# Substitutions in an antibody Fv against a Hyphomicrobiales DNA-binding protein

The starting design was an antibody Fv modelled against a largely helical surface of a DNA-binding protein from Hyphomicrobiales. All structures and binding effects here were calculated, and would need testing by experiment.

Target, possibly one domain of the protein: MSKSATPLAGANGSGLPLAQDLMTGAPAIAAFMFGQDTETNRRRVYHAADKLGLPCFKLGGSLCARRSTILRWIEQQENAA

Starting design: VH: QVQLQESGPGLVKPSETLSLTCTVSGFFSSLSRIHWVRQAPGKGLEWLGVIDLDGDTNYNTPFTSRLTISVDTSKNQFSLKLSSVTAADTAVYYCARQLVGAMDHWGQGTLVTVSS VL: EIVLTQSPDFQSVTPKEKVTITCRASQSVGSNLHWYQQKPDQSPKLLIKHAVYLESGIPSRFSGSGSGTDFTLTINSLEAEDAATYYCQQHKALPDTFGQGTKLEIK

Here is the predicted structure of the unmutated complex.
Amino acid sequence: MSKSATPLAGANGSGLPLAQDLMTGAPAIAAFMFGQDTETNRRRVYHAADKLGLPCFKLGGSLCARRSTILRWIEQQENAA
Amino acid sequence: QVQLQESGPGLVKPSETLSLTCTVSGFFSSLSRIHWVRQAPGKGLEWLGVIDLDGDTNYNTPFTSRLTISVDTSKNQFSLKLSSVTAADTAVYYCARQLVGAMDHWGQGTLVTVSS
Amino acid sequence: EIVLTQSPDFQSVTPKEKVTITCRASQSVGSNLHWYQQKPDQSPKLLIKHAVYLESGIPSRFSGSGSGTDFTLTINSLEAEDAATYYCQQHKALPDTFGQGTKLEIK
Repeated sequence: MSKSATPLAGANGSGLPLAQDLMTGAPAIAAFMFGQDTETNRRRVYHAADKLGLPCFKLGGSLCARRSTILRWIEQQENAA
Repeated sequence: QVQLQESGPGLVKPSETLSLTCTVSGFFSSLSRIHWVRQAPGKGLEWLGVIDLDGDTNYNTPFTSRLTISVDTSKNQFSLKLSSVTAADTAVYYCARQLVGAMDHWGQGTLVTVSS
Repeated sequence: EIVLTQSPDFQSVTPKEKVTITCRASQSVGSNLHWYQQKPDQSPKLLIKHAVYLESGIPSRFSGSGSGTDFTLTINSLEAEDAATYYCQQHKALPDTFGQGTKLEIK
């Protein structure tokens, strides 16, 4: 399922400015999650967004996500299971 | 709540194959990969290789001819086999779960001694 | 292969002081740099992920900074339990590599 999230004004939960925490585009998200920006890893990002509930949103047609939100999402899933 | 545990023989004779199993319990995200890392006594951490849940592997270059990493997803088990061992392969062997880049859970490690 | 060089190799430190450990990569790893603590006879434990994000359950006296090639782990008020060996690790390029380690001992 795709996700929609509104960035928090003035805070990102990580102690970092939003610009350092925000990723724009599947290439950046793939590099963050899987190490390398490859076509395969980009497909894994889209799959995670569509099927696994990866917290991401669209901004100007680009898939975006915050590093801090993805890390927190992972913790929440494993703690709830 | 993810837990990893290595198991296998602690003593292996030179020229034989070292064989270890990593058993994973608890919730295990489909985005996870399992790494094998070893540490010779008094030395640093040495990366051996990685496997994902589809069985795709990458091995550190010095080990490509001797190392096999495999997965049995029905048992949540990952295996390491290192052939033609010598005393230089004596080390503590760890399995570690990688999720979103970092190895966030490690097994306790198991010491393997290569000795006749 | 990306080589990670830590500094110092060893440091004898006094409790409550600030400690800084550095990790320099031979080529850019972006933010794909992680820090681990290993106490004697124990497994490594993740402290900091992606250069700056503190792992859940790790005391706030630990922090990380840097990007690209130069990274720092800081312990802001050292406690006796922080005596350990610290490793940086990159996952930007295979093979994954670790720094050689920094051992902290209490005076």

Numbering is sequential along each chain. Binder residues carry VH or VL, and all others belong to the target.

VH Val100, in CDR-H3, sat in a hydrophobic patch formed by Phe32, Met33, Ile70, Leu71 and Ile74. VH Leu31 and VL Tyr53 covered further surface, while salt bridges joined VH Asp52 to Arg44 and VH Arg97 to Glu78. Each mutant was compared with its parent, the best design at that point.

## Phenylalanine in place of VH Arg33

With phenylalanine in place of VH Arg33, in CDR-H1, predicted affinity increased. The arginine had only grazed Phe34, whereas the ring lay against both Phe34 and Arg44. It probably helped by burying more surface and removing a positive charge near Arg44. This mutant became the parent.

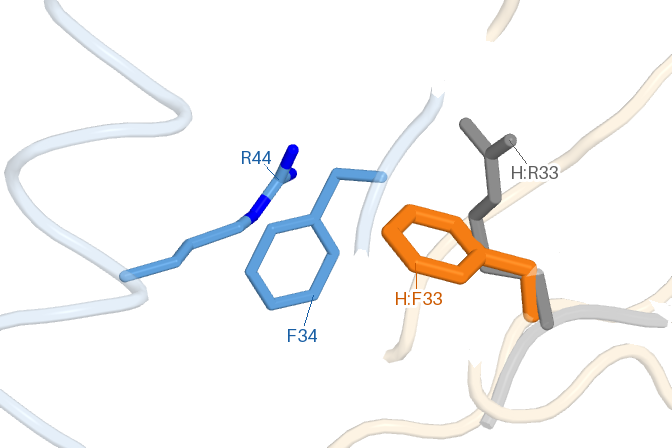
Phenylalanine (orange) in place of VH Arg33 (gray), with target Phe34 and Arg44 (blue). Here and below, any dashes link polar atoms that lie close in one sampled model; only those that persist from model to model count as bonds in the text.

## Prolines in place of VH Arg97 and VH Gly101

Prolines in place of VH Arg97 and VH Gly101, both in CDR-H3, were strongly disfavored by the calculation. The salt bridge to Glu78 disappeared, as did the glycine's backbone hydrogen bond with Met33, and VH Val100 lost Phe32 and Ile70. The loop may have been distorted, but this mutant could not separate the two substitutions.

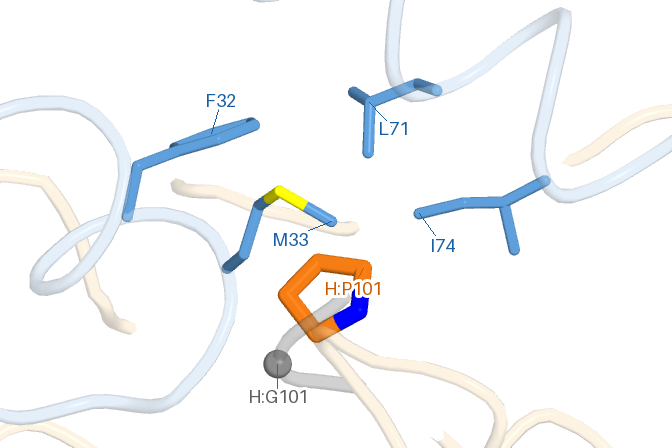
Proline in place of VH Gly101 near Phe32, Met33 and Leu71, with the old binder laid onto the new pose.

## Serine in place of VL Tyr53

Serine in place of VL Tyr53, in CDR-L2, made predicted binding much weaker. The tyrosine had rested against Leu16, Arg67, Ser68 and Leu71 and hydrogen-bonded to Asp21. Serine only brushed Leu71, and was apparently too small to cover this surface.

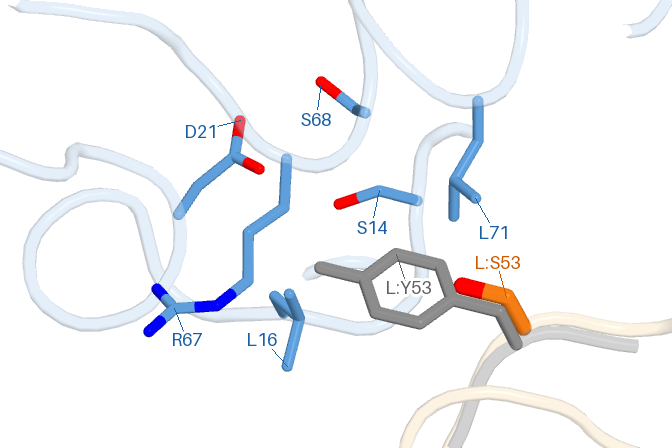
Serine in place of VL Tyr53, with Leu16, Asp21, Arg67, Ser68 and Leu71.

## Proline in place of VH Leu99

The mutant with proline in place of VH Leu99, in CDR-H3, was expected to be a far weaker binder. Proline still touched Ile74, but neighboring VH Val100 lost Ile70, and VL Asn32 lost its hydrogen bond to the Gly35 backbone. Proline's restricted backbone may have changed how the loop sat.

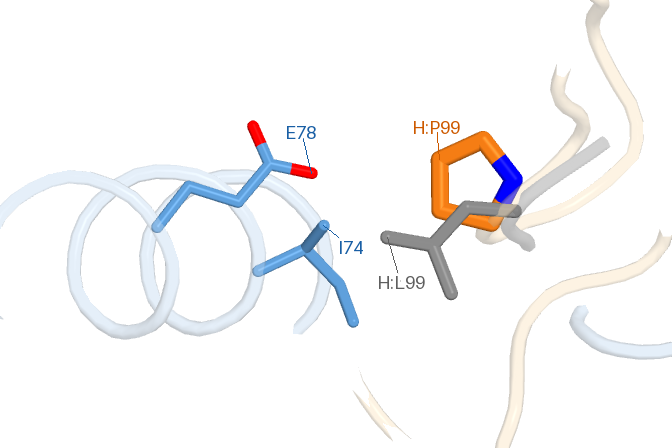
Proline in place of VH Leu99, with Ile74 and Glu78.

## Phenylalanine in place of VL Tyr53, serine in place of VL Lys92

The calculation favored phenylalanine in place of VL Tyr53 together with serine in place of VL Lys92. The new ring kept the tyrosine's packing without the hydrogen bond to Asp21, suggesting that the ring mattered more than the hydroxyl. In CDR-L3, serine gave up the lysine's backbone hydrogen bond to Gln36, while VL His91 settled against Gly35. Neither substitution could be credited alone, and both were carried forward.

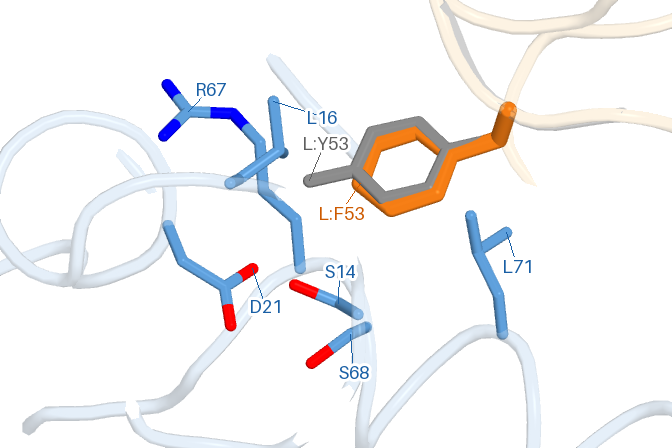
Phenylalanine in place of VL Tyr53, with Leu16, Asp21, Arg67, Ser68 and Leu71.

## Glycine in place of VH Arg97

Predicted affinity decreased with glycine in place of VH Arg97. Removing the side chain removed the salt bridge to Glu78. VH His105 formed a hydrogen bond to that glutamate, which apparently did not make up for the charged pair.

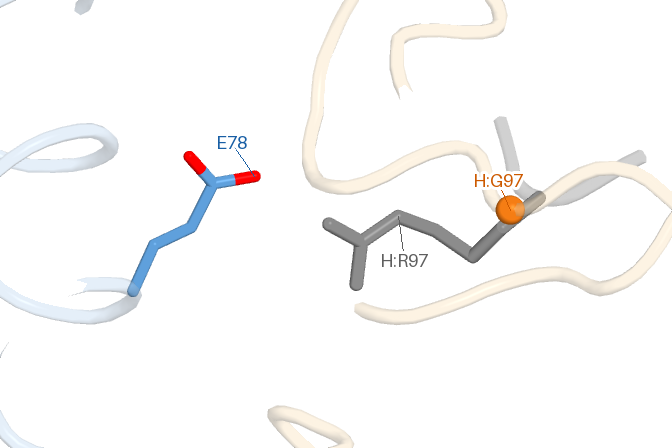
Glycine in place of VH Arg97, with Glu78.

## Phenylalanine in place of VH Arg97

Phenylalanine in place of VH Arg97 left the Fv less likely to bind, by the model. The ring hardly reached Glu78, which again hydrogen-bonded to VH His105. Since neither a tiny nor a bulky neutral residue matched arginine, its positive charge probably mattered.

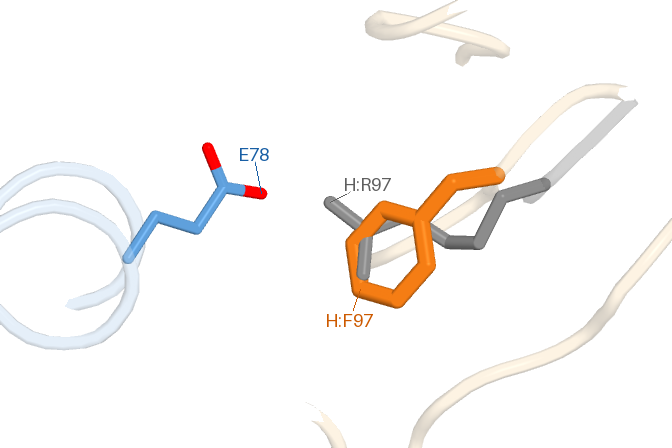
Phenylalanine in place of VH Arg97, with Glu78.

## Asparagine in place of VH Leu31, tyrosine in place of VH Asp52

With asparagine in place of VH Leu31 and tyrosine in place of VH Asp52, predicted binding was much weaker. The CDR-H1 leucine had nestled against Phe34, Leu52 and Trp73, whereas polar asparagine only skimmed Phe34 and Ile74. In CDR-H2, tyrosine lost the salt bridge to Arg44, although VH Asp54 formed one instead. Lost hydrophobic packing was a plausible cause, but neither substitution was tested alone.

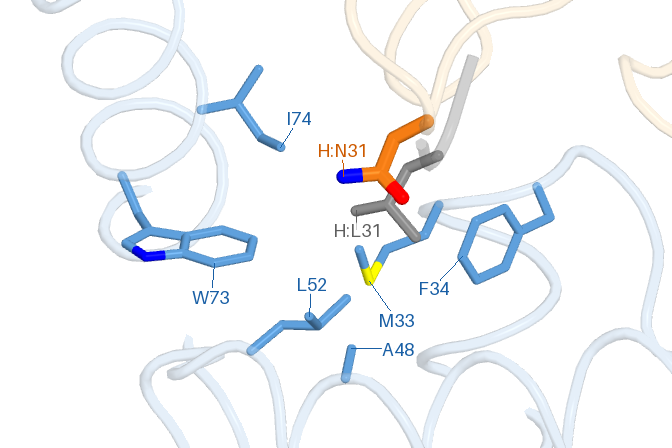
Asparagine in place of VH Leu31, with Phe34, Leu52, Trp73 and Ile74.

## Tyrosine in place of VH Phe33

Tyrosine in place of VH Phe33 was disfavored by the calculation. The ring stayed against Phe34 and Arg44 and added a hydrogen bond to Arg44, so the contacts did not explain the result. One possibility is that taking the hydroxyl out of water cost more than the bond returned.

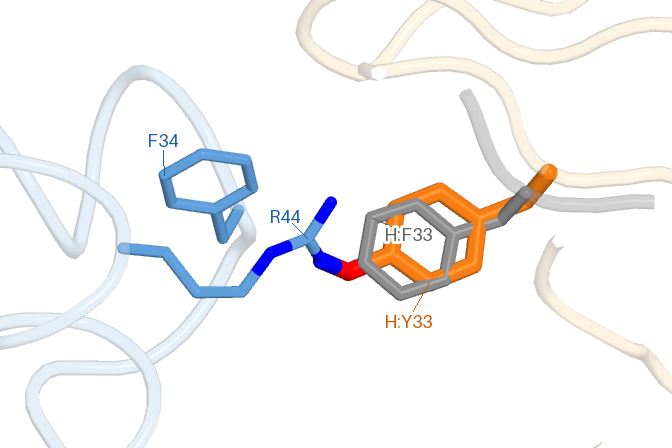
Tyrosine in place of VH Phe33, with Phe34 and Arg44.

## Proline in place of VH Gly101

Proline in place of VH Gly101, on its own, left predicted affinity about the same. The backbone hydrogen bond with Met33 was lost and VH Val100 drew away from Phe32 and Leu71, perhaps offset by a new backbone hydrogen bond from VL His91 to Gln36. Although the parent differed, this suggested that the earlier double proline mutant had suffered from losing VH Arg97, or from the combination. The glycine was retained.

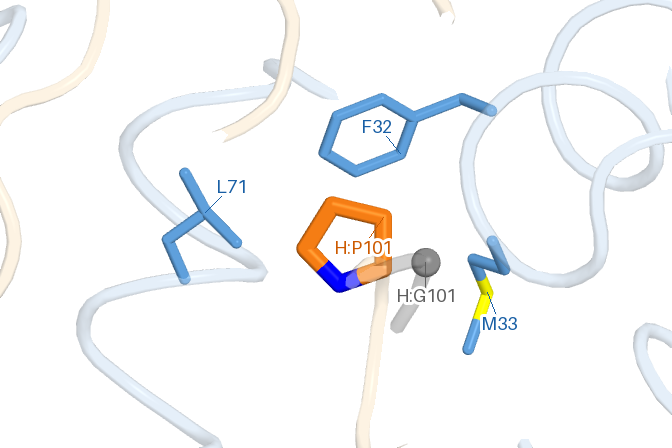
Proline in place of VH Gly101, with Phe32, Met33 and Leu71.

## Phenylalanine in place of VH Leu99

Phenylalanine in place of VH Leu99 was expected to give a weaker binder. Like leucine, it leaned on Ile74. Elsewhere VH Leu31 gained Ala48 and VL Val52 lost Leu16, so the larger ring may have nudged the Fv without improving its own fit.

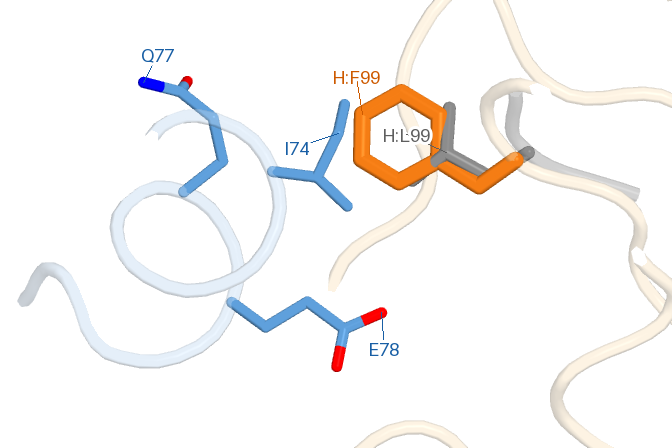
Phenylalanine in place of VH Leu99, with Ile74, Gln77 and Glu78.

## Methionine in place of VL His50

Predicted affinity decreased sharply with methionine in place of VL His50, in CDR-L2. Both side chains contacted Phe32, but VH Val100 lost Met33 and VL Asn32 lost its hydrogen bond to Gly35. A flexible chain may have fitted against Phe32 less well than histidine's flat ring.

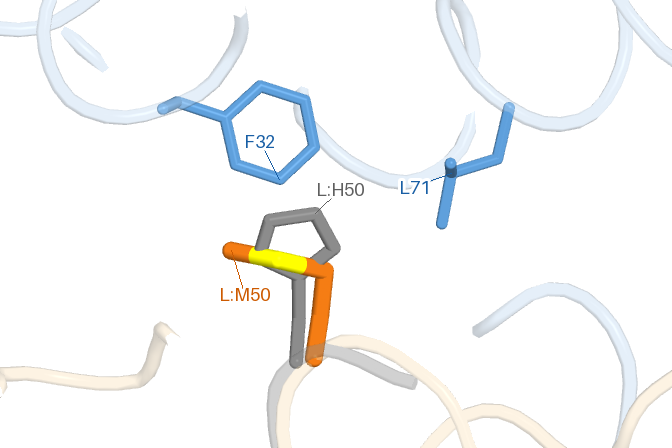
Methionine in place of VL His50, with Phe32 and Leu71.

## Valine in place of VL His50

Valine in place of VL His50 made the Fv far less likely to bind, by the model. It still touched Phe32 and no other contacts changed, leaving the drop unexplained. Together with the methionine result, it suggested that hydrophobicity alone could not replace histidine's shape or polarity.

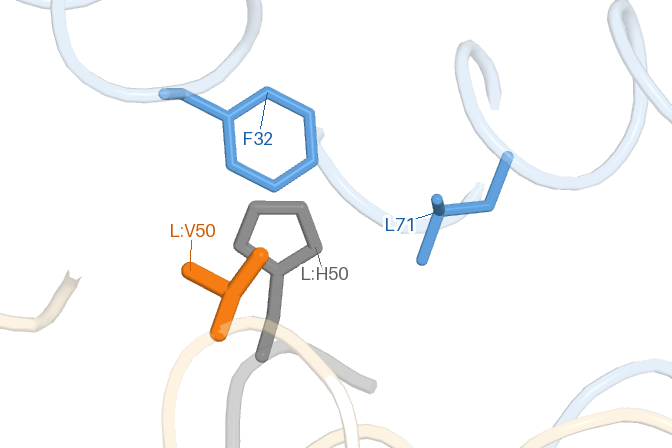
Valine in place of VL His50, with Phe32 and Leu71.

## Phenylalanine in place of VH Leu31, leucine in place of VL His50

The calculation strongly disfavored phenylalanine in place of VH Leu31 combined with leucine in place of VL His50. Both reached further, phenylalanine adding Met33 and Ala48 and leucine adding Leu71. However, VH Val100 and VH Gly101 lost their hold on Met33, and VL Asn32 its bond to Gly35. The result fitted the other histidine replacements, but the phenylalanine's share remained unknown.

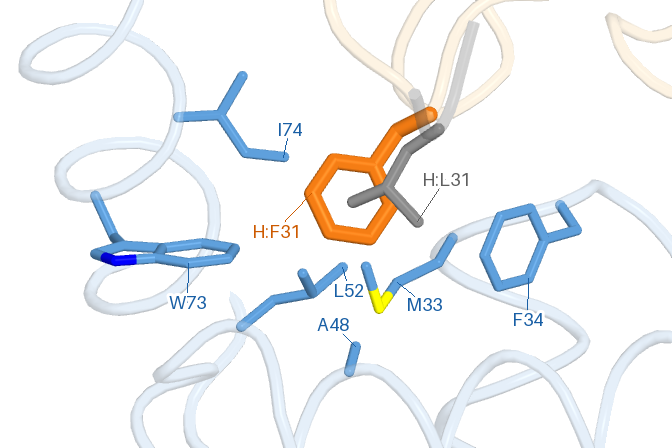
Phenylalanine in place of VH Leu31, with Met33, Phe34, Ala48, Leu52 and Trp73.

## Asparagine in place of VL His91

With asparagine in place of VL His91, in CDR-L3, predicted binding was stronger. The histidine's packing against Gly35 gave way to a backbone hydrogen bond to Gln36, and VL Leu94 also came into contact with Gln36. The smaller side chain may have let CDR-L3 fit this target loop more closely. This mutant became the parent.

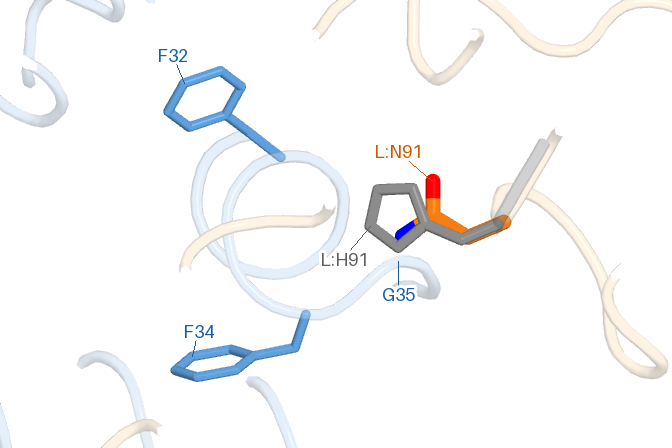
Asparagine in place of VL His91, with Phe32, Phe34 and Gly35.

## Tyrosine in place of VL Leu94

Predicted binding was essentially unchanged with tyrosine in place of VL Leu94. Either side chain lay against Gln36, while VL Val52 lost Leu16 in the mutant. This CDR-L3 position seemed to tolerate a ring without benefiting from it, and leucine stayed.

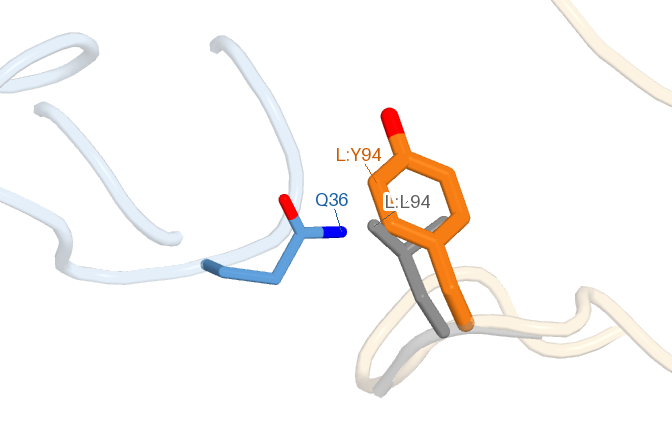
Tyrosine in place of VL Leu94, with Gln36.

## Phenylalanine in place of VH Gly101, valine in place of VL Leu54

The mutant with phenylalanine in place of VH Gly101 and valine in place of VL Leu54 was expected to be a much weaker binder. In the parent, the glycine had bonded to the Met33 backbone, and the CDR-L2 leucine had scarcely met Asn12. The mutant could not be placed reliably on the target, so its contacts were unknown. Crowding by the large ring was plausible, though neither substitution was isolated.

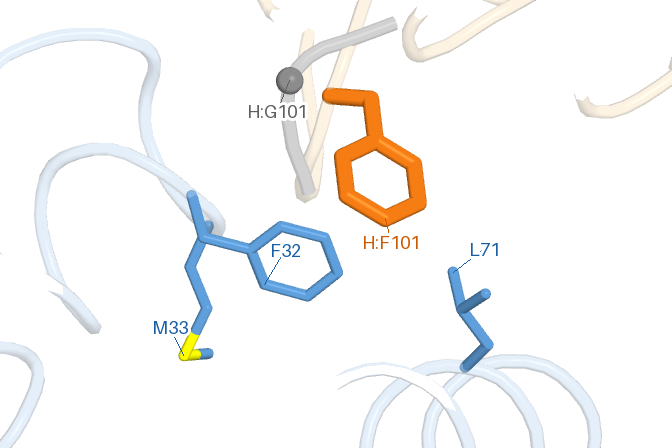
Phenylalanine in place of VH Gly101, with Phe32, Met33 and Leu71.

## The final design

The best design carried phenylalanine in place of both VH Arg33 and VL Tyr53, asparagine in place of VL His91, and serine in place of VL Lys92. It was expected to be a far stronger binder than the starting design, and its interface was predicted with confidence.

Final design: VH: QVQLQESGPGLVKPSETLSLTCTVSGFFSSLSFIHWVRQAPGKGLEWLGVIDLDGDTNYNTPFTSRLTISVDTSKNQFSLKLSSVTAADTAVYYCARQLVGAMDHWGQGTLVTVSS VL: EIVLTQSPDFQSVTPKEKVTITCRASQSVGSNLHWYQQKPDQSPKLLIKHAVFLESGIPSRFSGSGSGTDFTLTINSLEAEDAATYYCQQNSALPDTFGQGTKLEIK

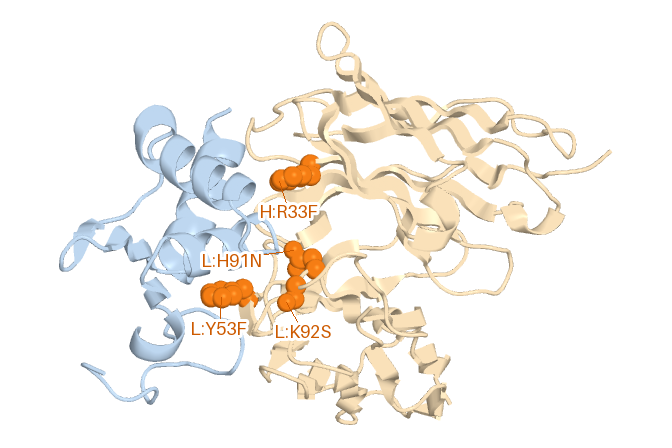
The final complex, with the target pale blue, the binder pale orange and the side chains that differ from the start as orange spheres.

## What the target wanted from a binder

The predictions favored a hydrophobic center, with aliphatic VH Leu99 and VH Val100 around Ile74, and VH Leu31 against Phe34, Leu52 and Trp73. Rings were preferred around it: VH Phe33 against Phe34 and Arg44, VL His50 against Phe32, and VL Phe53 across Leu16, Arg67, Ser68 and Leu71. The favored designs paired charges, VH Arg97 with Glu78 and VH Asp52 with Arg44, though only the arginine was tested alone. Small, polar VL Asn91 suited the loop at Gln36.

The calculations argued against uncharged residues at VH 97, proline or phenylalanine at VH 99, arginine or tyrosine at VH 33, serine at VL 53, and aliphatic side chains at VL 50. Bulk at VH 101 was suspect, although proline was tolerated. Added contacts or an extra hydrogen bond did not by themselves bring higher predicted affinity.